The target was a GLPGLI family protein from Elizabethkingia.

Target sequence: MRKLIFILILSLFYSVKAQKNPVYRYVNISGHQGMTDEGNFRMMGEQNYLVILKDFEKEFKKINNGYNDYYRMYNLIGSVKKLTLYVSLIPKELVSEEDKARKEYRIFGDKRTLEVSYNLKTKKISKPKPSMILYDI

Starting nanobody, numbered sequentially along its chain: QVKLQESGGGLVQPGGSLRLSCASSVPFKSFLLMGWYRQAPGKQRELVAGILSSGSELYADSVKGRFTISRDDAKNTVFLQMNSLTTEDTAVYYCNALVGEKTLFRSYWGQGTQVTVSS

Co-folded model of the target and the binder:
């Protein structure tokens, strides 16, 4: 009980130290444009995080040719025991031309936006499911 | 504390081969990623090859088909076999490990080994 609370506190502390209000960075991973939380780069190391994202896109290309008509929002969450990459797939048609020009792909509340999770240990990618809400908090 | 030591660098002629090794001072119980990076003078450090705990391997486009990453988990060692070397492969090569420590990951770098490809 106390050990689980301590682990949760350390995870929260690390997240809070890295990013209270997310700062998103544009990325292009294997030809796919997207954004990711700047804090993920800080947590894992710049080059190591890029390798993780490239690994996902390599595996994801095997599924429906990698969903080419979607922007990505990458978010790496978890700890040593369980580390999961969550990827929101945002249909390019939903992003205004103004937002595309600013490289800002976030939107709210559209059922055509999908989410997958990628287990880095097993290489399993979840079945895409509608993502009900995208936050910019 | 994890300490990484590279070896196997040196001078080689174009078309030659080298095998780099990176040994850890402690066992990797829970690593996520090990890899080789290189830095040529005046350039930024770049990924050469990486291997994830899942067994996934990733290569820079410039080295695909020529370089092979592999690991020996019993010896906590990662290798880089470099074949068909060119002068553009000349750089200091660094080993990196992203290692699980309790609940968090931590990144460790080796000191580097020089690879020089010259006729």
């Amino acid at each position: 009980m106390r050990k689980l609370i301590f682990i949760l506190i350390l995870s929260l502390f690390y997240s809070v130290k890295a990013q209270k209000n997310p700062v998103y960075r544009y990325v292009n991973i294997s030809g796919h444009q997207g954004m990711t939380d700047e804090g993920n780069f800080r947590m894992m190391g710049e080059q190591n995080y890029l390798v993780i994202l490239k690994d996902f896109e390599k595996e994801f290309k095997k599924i429906n040719n990698g969903y080419n008509d979607y922007y990505r929002m990458y978010n790496l969450i978890g700890s040593v025991k369980k580390l999961t990459l969550y990827v929101s797939l945002i249909p390019k048609e939903l992003v205004s031309e103004e937002d595309k020009a600013r490289k800002e792909y976030r939107i709210f509340g559209d059922k055509r936006t999908l989410e997958v999770s990628y287990n880095l240990k097993t290489k399993k990618i979840s079945k895409p499911k509608p993502s009900m809400i995208l936050y910019d908090i | 504390q994890v300490k990484l030591q590279e070896s196997g660098g040196g001078l080689v002629q174009p078309g030659g081969s080298l095998r780099l090794s990176c040994a850890s001072s402690v066992p990797f119980k829970s690593f996520l990623l090990m890899g080789w990076y290189r830095q040529a003078p005046g350039k930024q450090r770049e990924l050469v090859a990486g291997i994830l705990s899942s067994g996934s391997e990733l290569y820079a486009d410039s080295v695909k088909g020529r370089f092979t990453i592999s690991r020996d988990d019993a010896k906590n060692t990662v290798f880089l076999q470099m074949n068909s070397l060119t002068t553009e492969d000349t750089a200091v090569y660094y080993c990196n490990a992203l290692v699980g420590e309790k609940t968090l990951f931590r990144s460790y770098w080796g000191q580097g080994t020089q690879v020089t490809v010259s006729s």

All structures and changes in binding described here were computed, not measured.

The first design, T103G in CDR3, was a poorer predicted binder than the starting nanobody. Thr103 had made a backbone-to-backbone hydrogen bond with target Val80, whereas glycine only grazed that residue. Glycine has the same backbone groups, so its extra flexibility may have loosened the loop that positioned them.

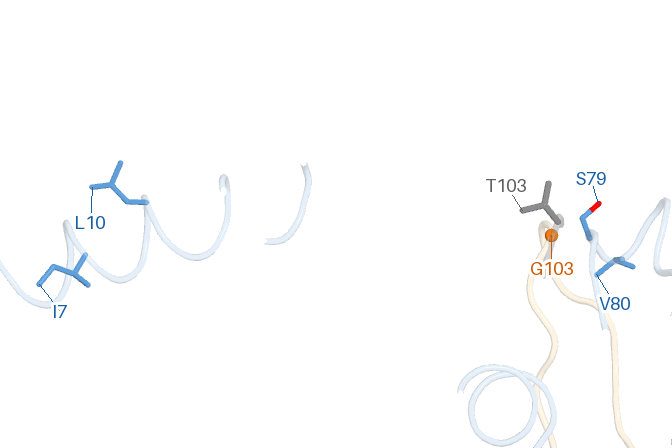
T103G near target Ser79 and Val80, with the old side chain in gray, the new residue in orange and the target's residues in blue. In every panel, a dashed line is a polar contact in that particular model; only those that persist from model to model count as bonds in the text.

E57T, in CDR2, was also expected to give a weaker binder than the start. Both glutamate and threonine hydrogen-bonded through their backbone to target Lys58, so the contacts did not explain the drop. Losing a negative charge near that lysine may have mattered.

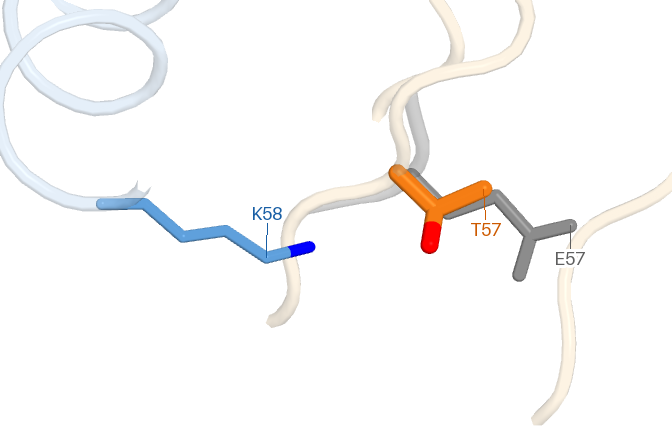
E57T beside target Lys58.

S53I/S107Q made a better predicted binder and became the current lead. In CDR2, Ser53 had lacked a lasting contact, while isoleucine rested against target Lys121, whose long aliphatic stem can suit a nonpolar neighbor. In CDR3, Ser107 had scarcely reached target Asn48, and the longer glutamine hydrogen-bonded to it. Binder Arg45 also gained a backbone hydrogen bond to target Gln47. Either swap could have supplied the benefit, and both were carried forward.

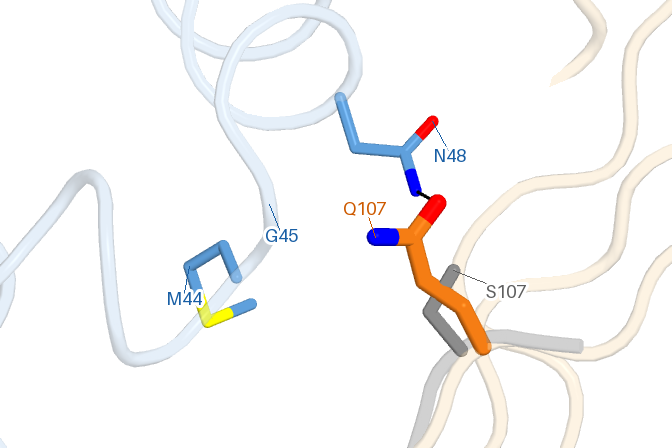
S107Q with target Met44, Gly45 and Asn48.

With L98F/L104I in CDR3, the nanobody was expected to be a far weaker binder than the current lead. Phe98 lay against target Met44 and Asn48 as leucine had, and position 104 still only brushed target Val80. Binder Asn96, however, lost its hydrogen bond to target Asn48. The rigid ring may have crowded that polar contact, although its effect was not separated from that of Ile104.

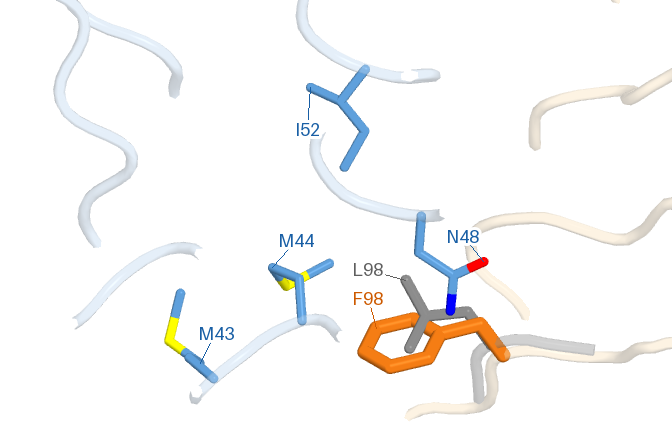
L98F among target Met43, Met44, Asn48 and Ile52.

The S54Y/Q107W design was a poorer predicted binder. In CDR2, Ser54 had sat against target Lys121 and Lys123. Tyrosine kept Lys121 and spread along the target's Ser79 to Leu83 stretch, hydrogen-bonding to its backbone. Trp107 exchanged glutamine's hydrogen bond to target Asn48 for contact with Met44. The nanobody shifted, making some new contacts, but its Leu33 and Leu47 left target Val51 and its Tyr37 left target Gln47. The gains apparently did not repay what was lost along the helix.

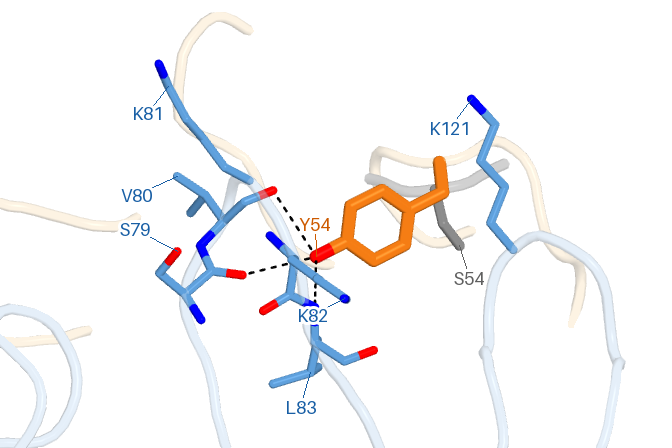
S54Y with target Ser79 to Leu83 and Lys121, the old binder superimposed on the new pose.

S54D/S56N, both in CDR2, produced a much poorer predicted binder. In the current lead, Ser54 touched target Lys121 and Lys123, and Ser56 hydrogen-bonded to target Asp55 and Lys123. The variant could not be placed reliably, so its contacts were unknown. An aspartate near lysines looks attractive, but this corner may have needed the small size of one or both serines.

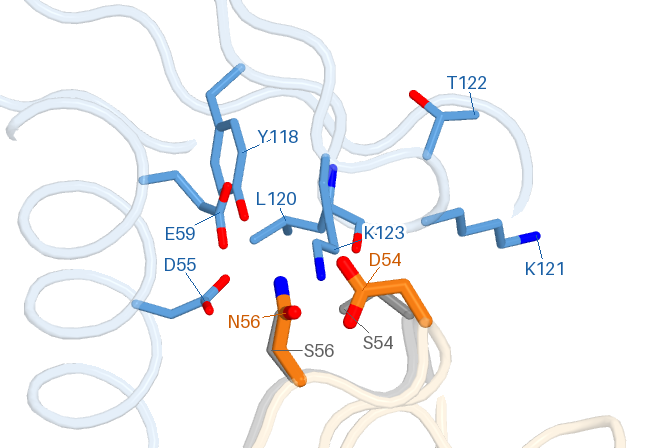
S54D/S56N overlaid on the earlier design's pose, near target Asp55, Lys121 and Lys123.

Next came L32M/L58A, expected to be a weaker binder. In CDR1, position 32 moved from target Leu83 to Leu120. In CDR2, Leu58 had covered target Val51, Lys54 and Asp55, whereas alanine reached only Val51. Binder Leu47 and Leu52 picked up helix contacts, and Arg45 lost its hydrogen bond. Reduced coverage at position 58 was a plausible cause, though the methionine may have contributed.

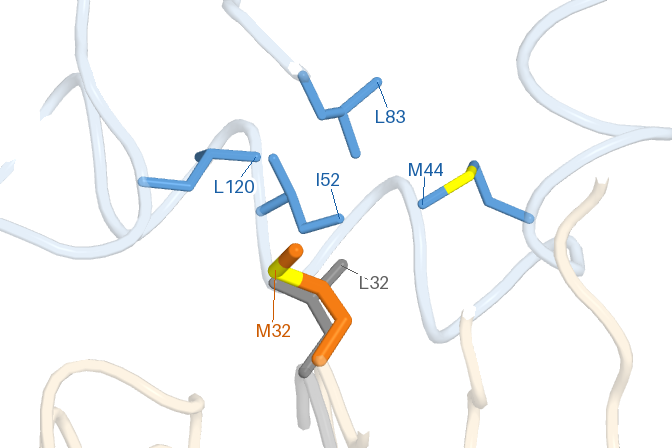
L32M with target Met44, Ile52, Leu83 and Leu120.

K102R in CDR3 left predicted binding essentially unchanged and was not kept. Lysine and arginine both merely skimmed target Val80, consistent with a swap that preserved charge at the edge of the interface.

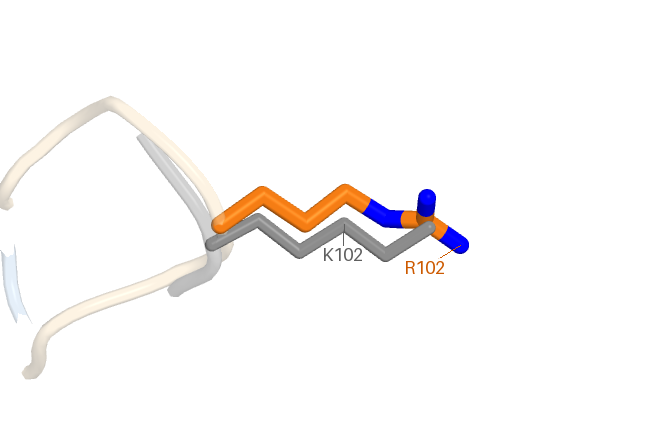
K102R, with no target residue near enough to be drawn.

The CDR1 swap L33I yielded a better predicted binder and was added to the current lead. Leucine had contacted target Asn48 and Val51, and isoleucine kept both while reaching Ile52. Binder Leu52 also settled against target Val51. Because the two isomers are the same size, the gain probably came from shape, with branching nearer the backbone fitting the helix more closely. It came despite the loss of hydrogen bonds from binder Tyr37 to target Asn48 and from binder Arg45 to target Gln47.

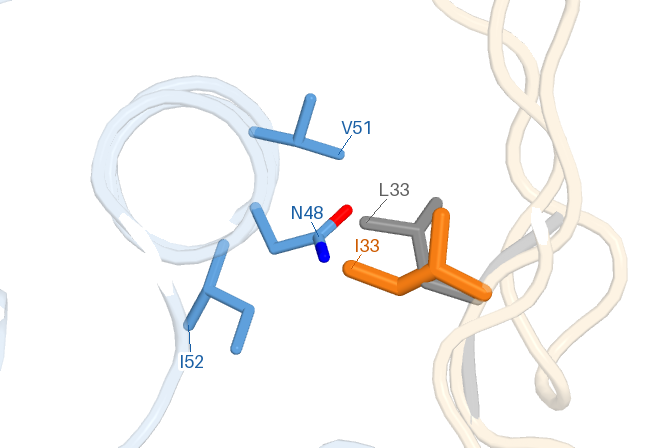
L33I against target Asn48, Val51 and Ile52.

L58R in CDR2 was expected to make a weaker binder than this new lead. Arginine retained leucine's contacts with target Val51 and Lys54 but not Asp55, and binder Glu57 lost its backbone hydrogen bond to target Lys58. A positive charge likely sat poorly near those lysines. Together with the earlier alanine design, this suggested a preference for a medium-sized hydrophobic side chain.

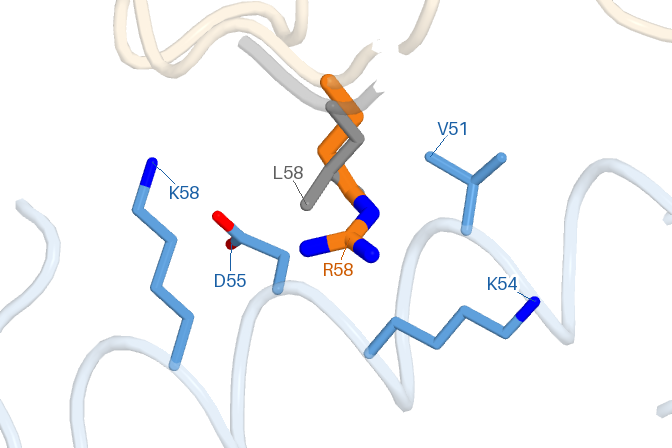
L58R with target Val51, Lys54, Asp55 and Lys58.

Combining S56R/R106S gave a far poorer predicted binder. In place of serine's hydrogen bonds to target Asp55 and Lys123, Arg56 formed salt bridges with Asp55 and Glu59, but it also approached the like charges of target Lys58, Lys62 and Lys123. Binder Glu57 lost its backbone hydrogen bond, and binder Leu58 came away from target Val51 and Lys54. Repulsion and disturbed neighbors may have outweighed the salt bridges. Position 106 in CDR3 had no persistent target contact before or after.

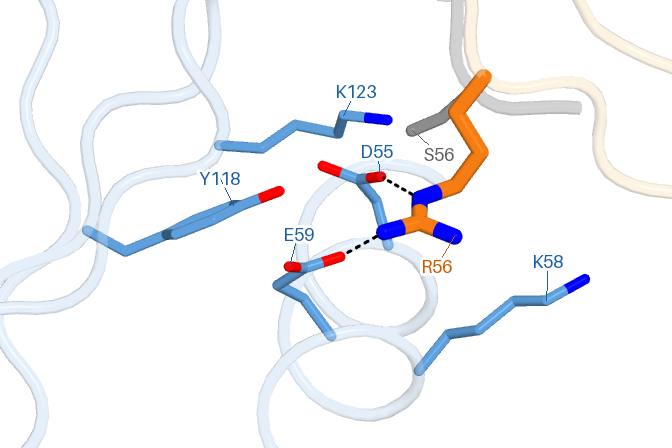
S56R among target Asp55, Lys58, Glu59 and Lys123.

The CDR3 design E101A/F105P was expected to be a weaker binder. Position 101 stayed at the fringe of target Val80. Phe105 had spanned target Met44, Val80 and Leu83, while proline kept the first two and traded Leu83 for Met43. Proline's short reach and constrained backbone may have suited this hydrophobic patch less well, although the swap was not tested alone.

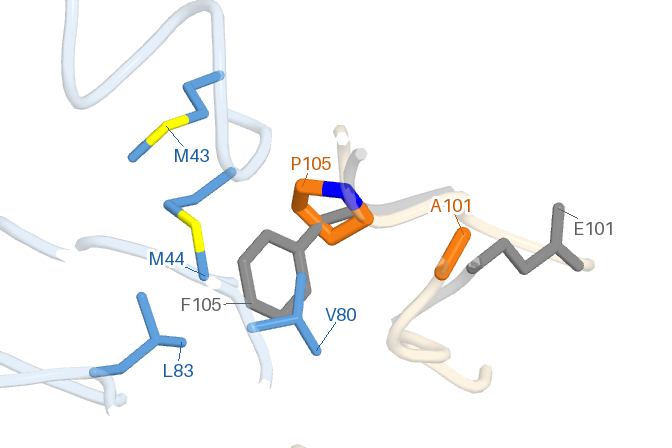
E101A/F105P with target Met43, Met44, Val80 and Leu83.

L98W/F105W, in the same loop, was a much poorer predicted binder. Each tryptophan touched the same target residues as its predecessor: Met44 and Asn48 from position 98, and Met44, Val80 and Leu83 from position 105. Nearby, binder Ile33 lost target Val51 and binder Gln107 lost its hydrogen bond to Asn48, though Tyr37 regained its own. As in the Phe98 design, added bulk seemed to disturb the neighbors without reaching anything new.

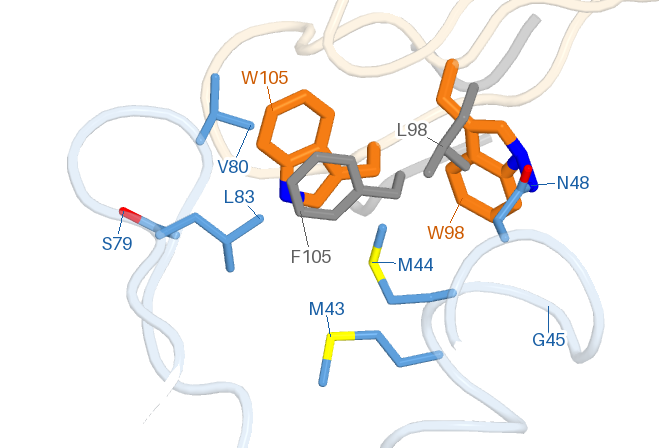
L98W/F105W near target Met44, Asn48, Val80 and Leu83.

On its own, S56R was expected to give a weaker binder than the current lead. Serine's hydrogen bonds again gave way to salt bridges with target Asp55 and Glu59, close to the same lysines. Binder Glu57 again lost its bond to target Lys58, while Tyr37 recovered its bond to Asn48. The penalty was smaller than with S56R/R106S, suggesting that binder Arg106 mattered in some way the contacts did not reveal.

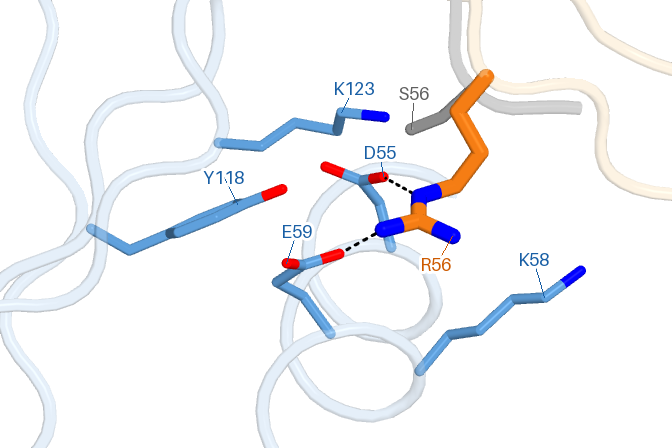
S56R beside target Asp55, Lys58, Glu59, Tyr118 and Lys123.

The pairing S56R/T103G was a far poorer predicted binder. Arg56 met the same mixed charges, binder Glu57 lost its hydrogen bond, and binder Leu58 left target Lys54 and Asp55. Thr103 only grazed target Val80 in the current lead, and glycine brushed Gly78 and Ser79 instead. The larger drop than with S56R alone suggested that threonine supported the loop's shape even without its original backbone bond.

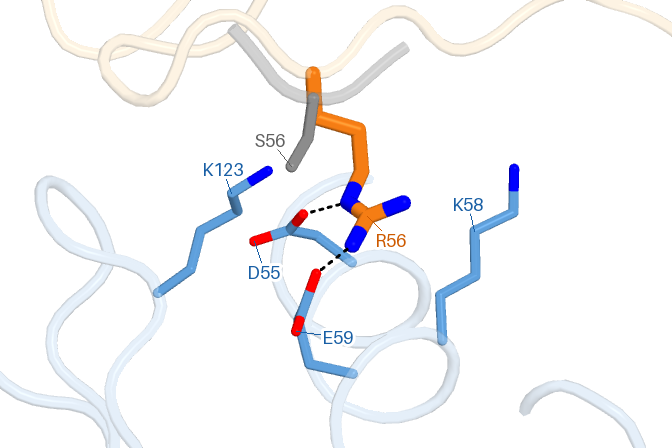
S56R with target Asp55, Lys58, Glu59 and Lys123.

With I53L/K102H, the nanobody was expected to be a weaker binder. Leucine in CDR2 did not hold Ile53's contact with target Lys121, while histidine in CDR3, like lysine, hardly met target Val80. The lost contact was the likelier explanation, but a cost from removing the charge at 102 could not be excluded.

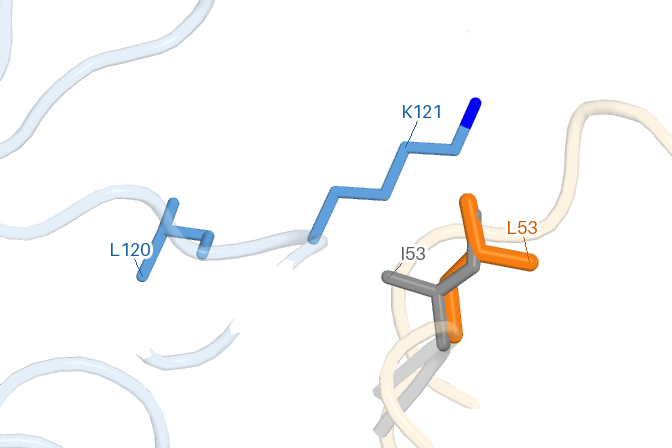
I53L near target Leu120 and Lys121.

The best design overall carried L33I/S53I/S107Q. It was a far better predicted binder than the start, with an interface modelled at moderate confidence.

Final sequence: QVKLQESGGGLVQPGGSLRLSCASSVPFKSFLIMGWYRQAPGKQRELVAGILISGSELYADSVKGRFTISRDDAKNTVFLQMNSLTTEDTAVYYCNALVGEKTLFRQYWGQGTQVTVSS

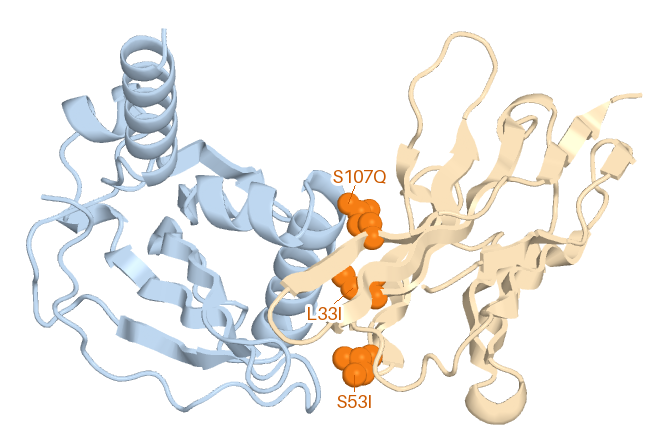
The whole final complex, with the target in pale blue, the binder in pale orange and the L33I/S53I/S107Q side chains as orange spheres.

The predictions favored a binder that laid medium-sized aliphatic side chains along the target's helical surface from Met44 to Asp55: Ile33, Leu52, Leu58 and Leu98, with framework Tyr37 against target Gln47. They also favored Phe105 across the target's Met44, Val80 and Leu83 patch and, as a pair, Ile53 against target Lys121 and a polar Gln107 long enough to reach target Asn48. Near the target's Asp55, Lys58 and Lys123, small serines at binder positions 54 and 56 and a glutamate at 57 fared best.

They disfavored arginine at 56 or 58 beside the target's lysines, and glycine at 103. Designs with larger aromatics at 54, 98, 105 or 107, or shortened side chains at 58 or 105, were also poorer predicted binders, though those swaps were only tried in pairs. A close fit along the helix appeared to count for more than added bulk or extra salt bridges.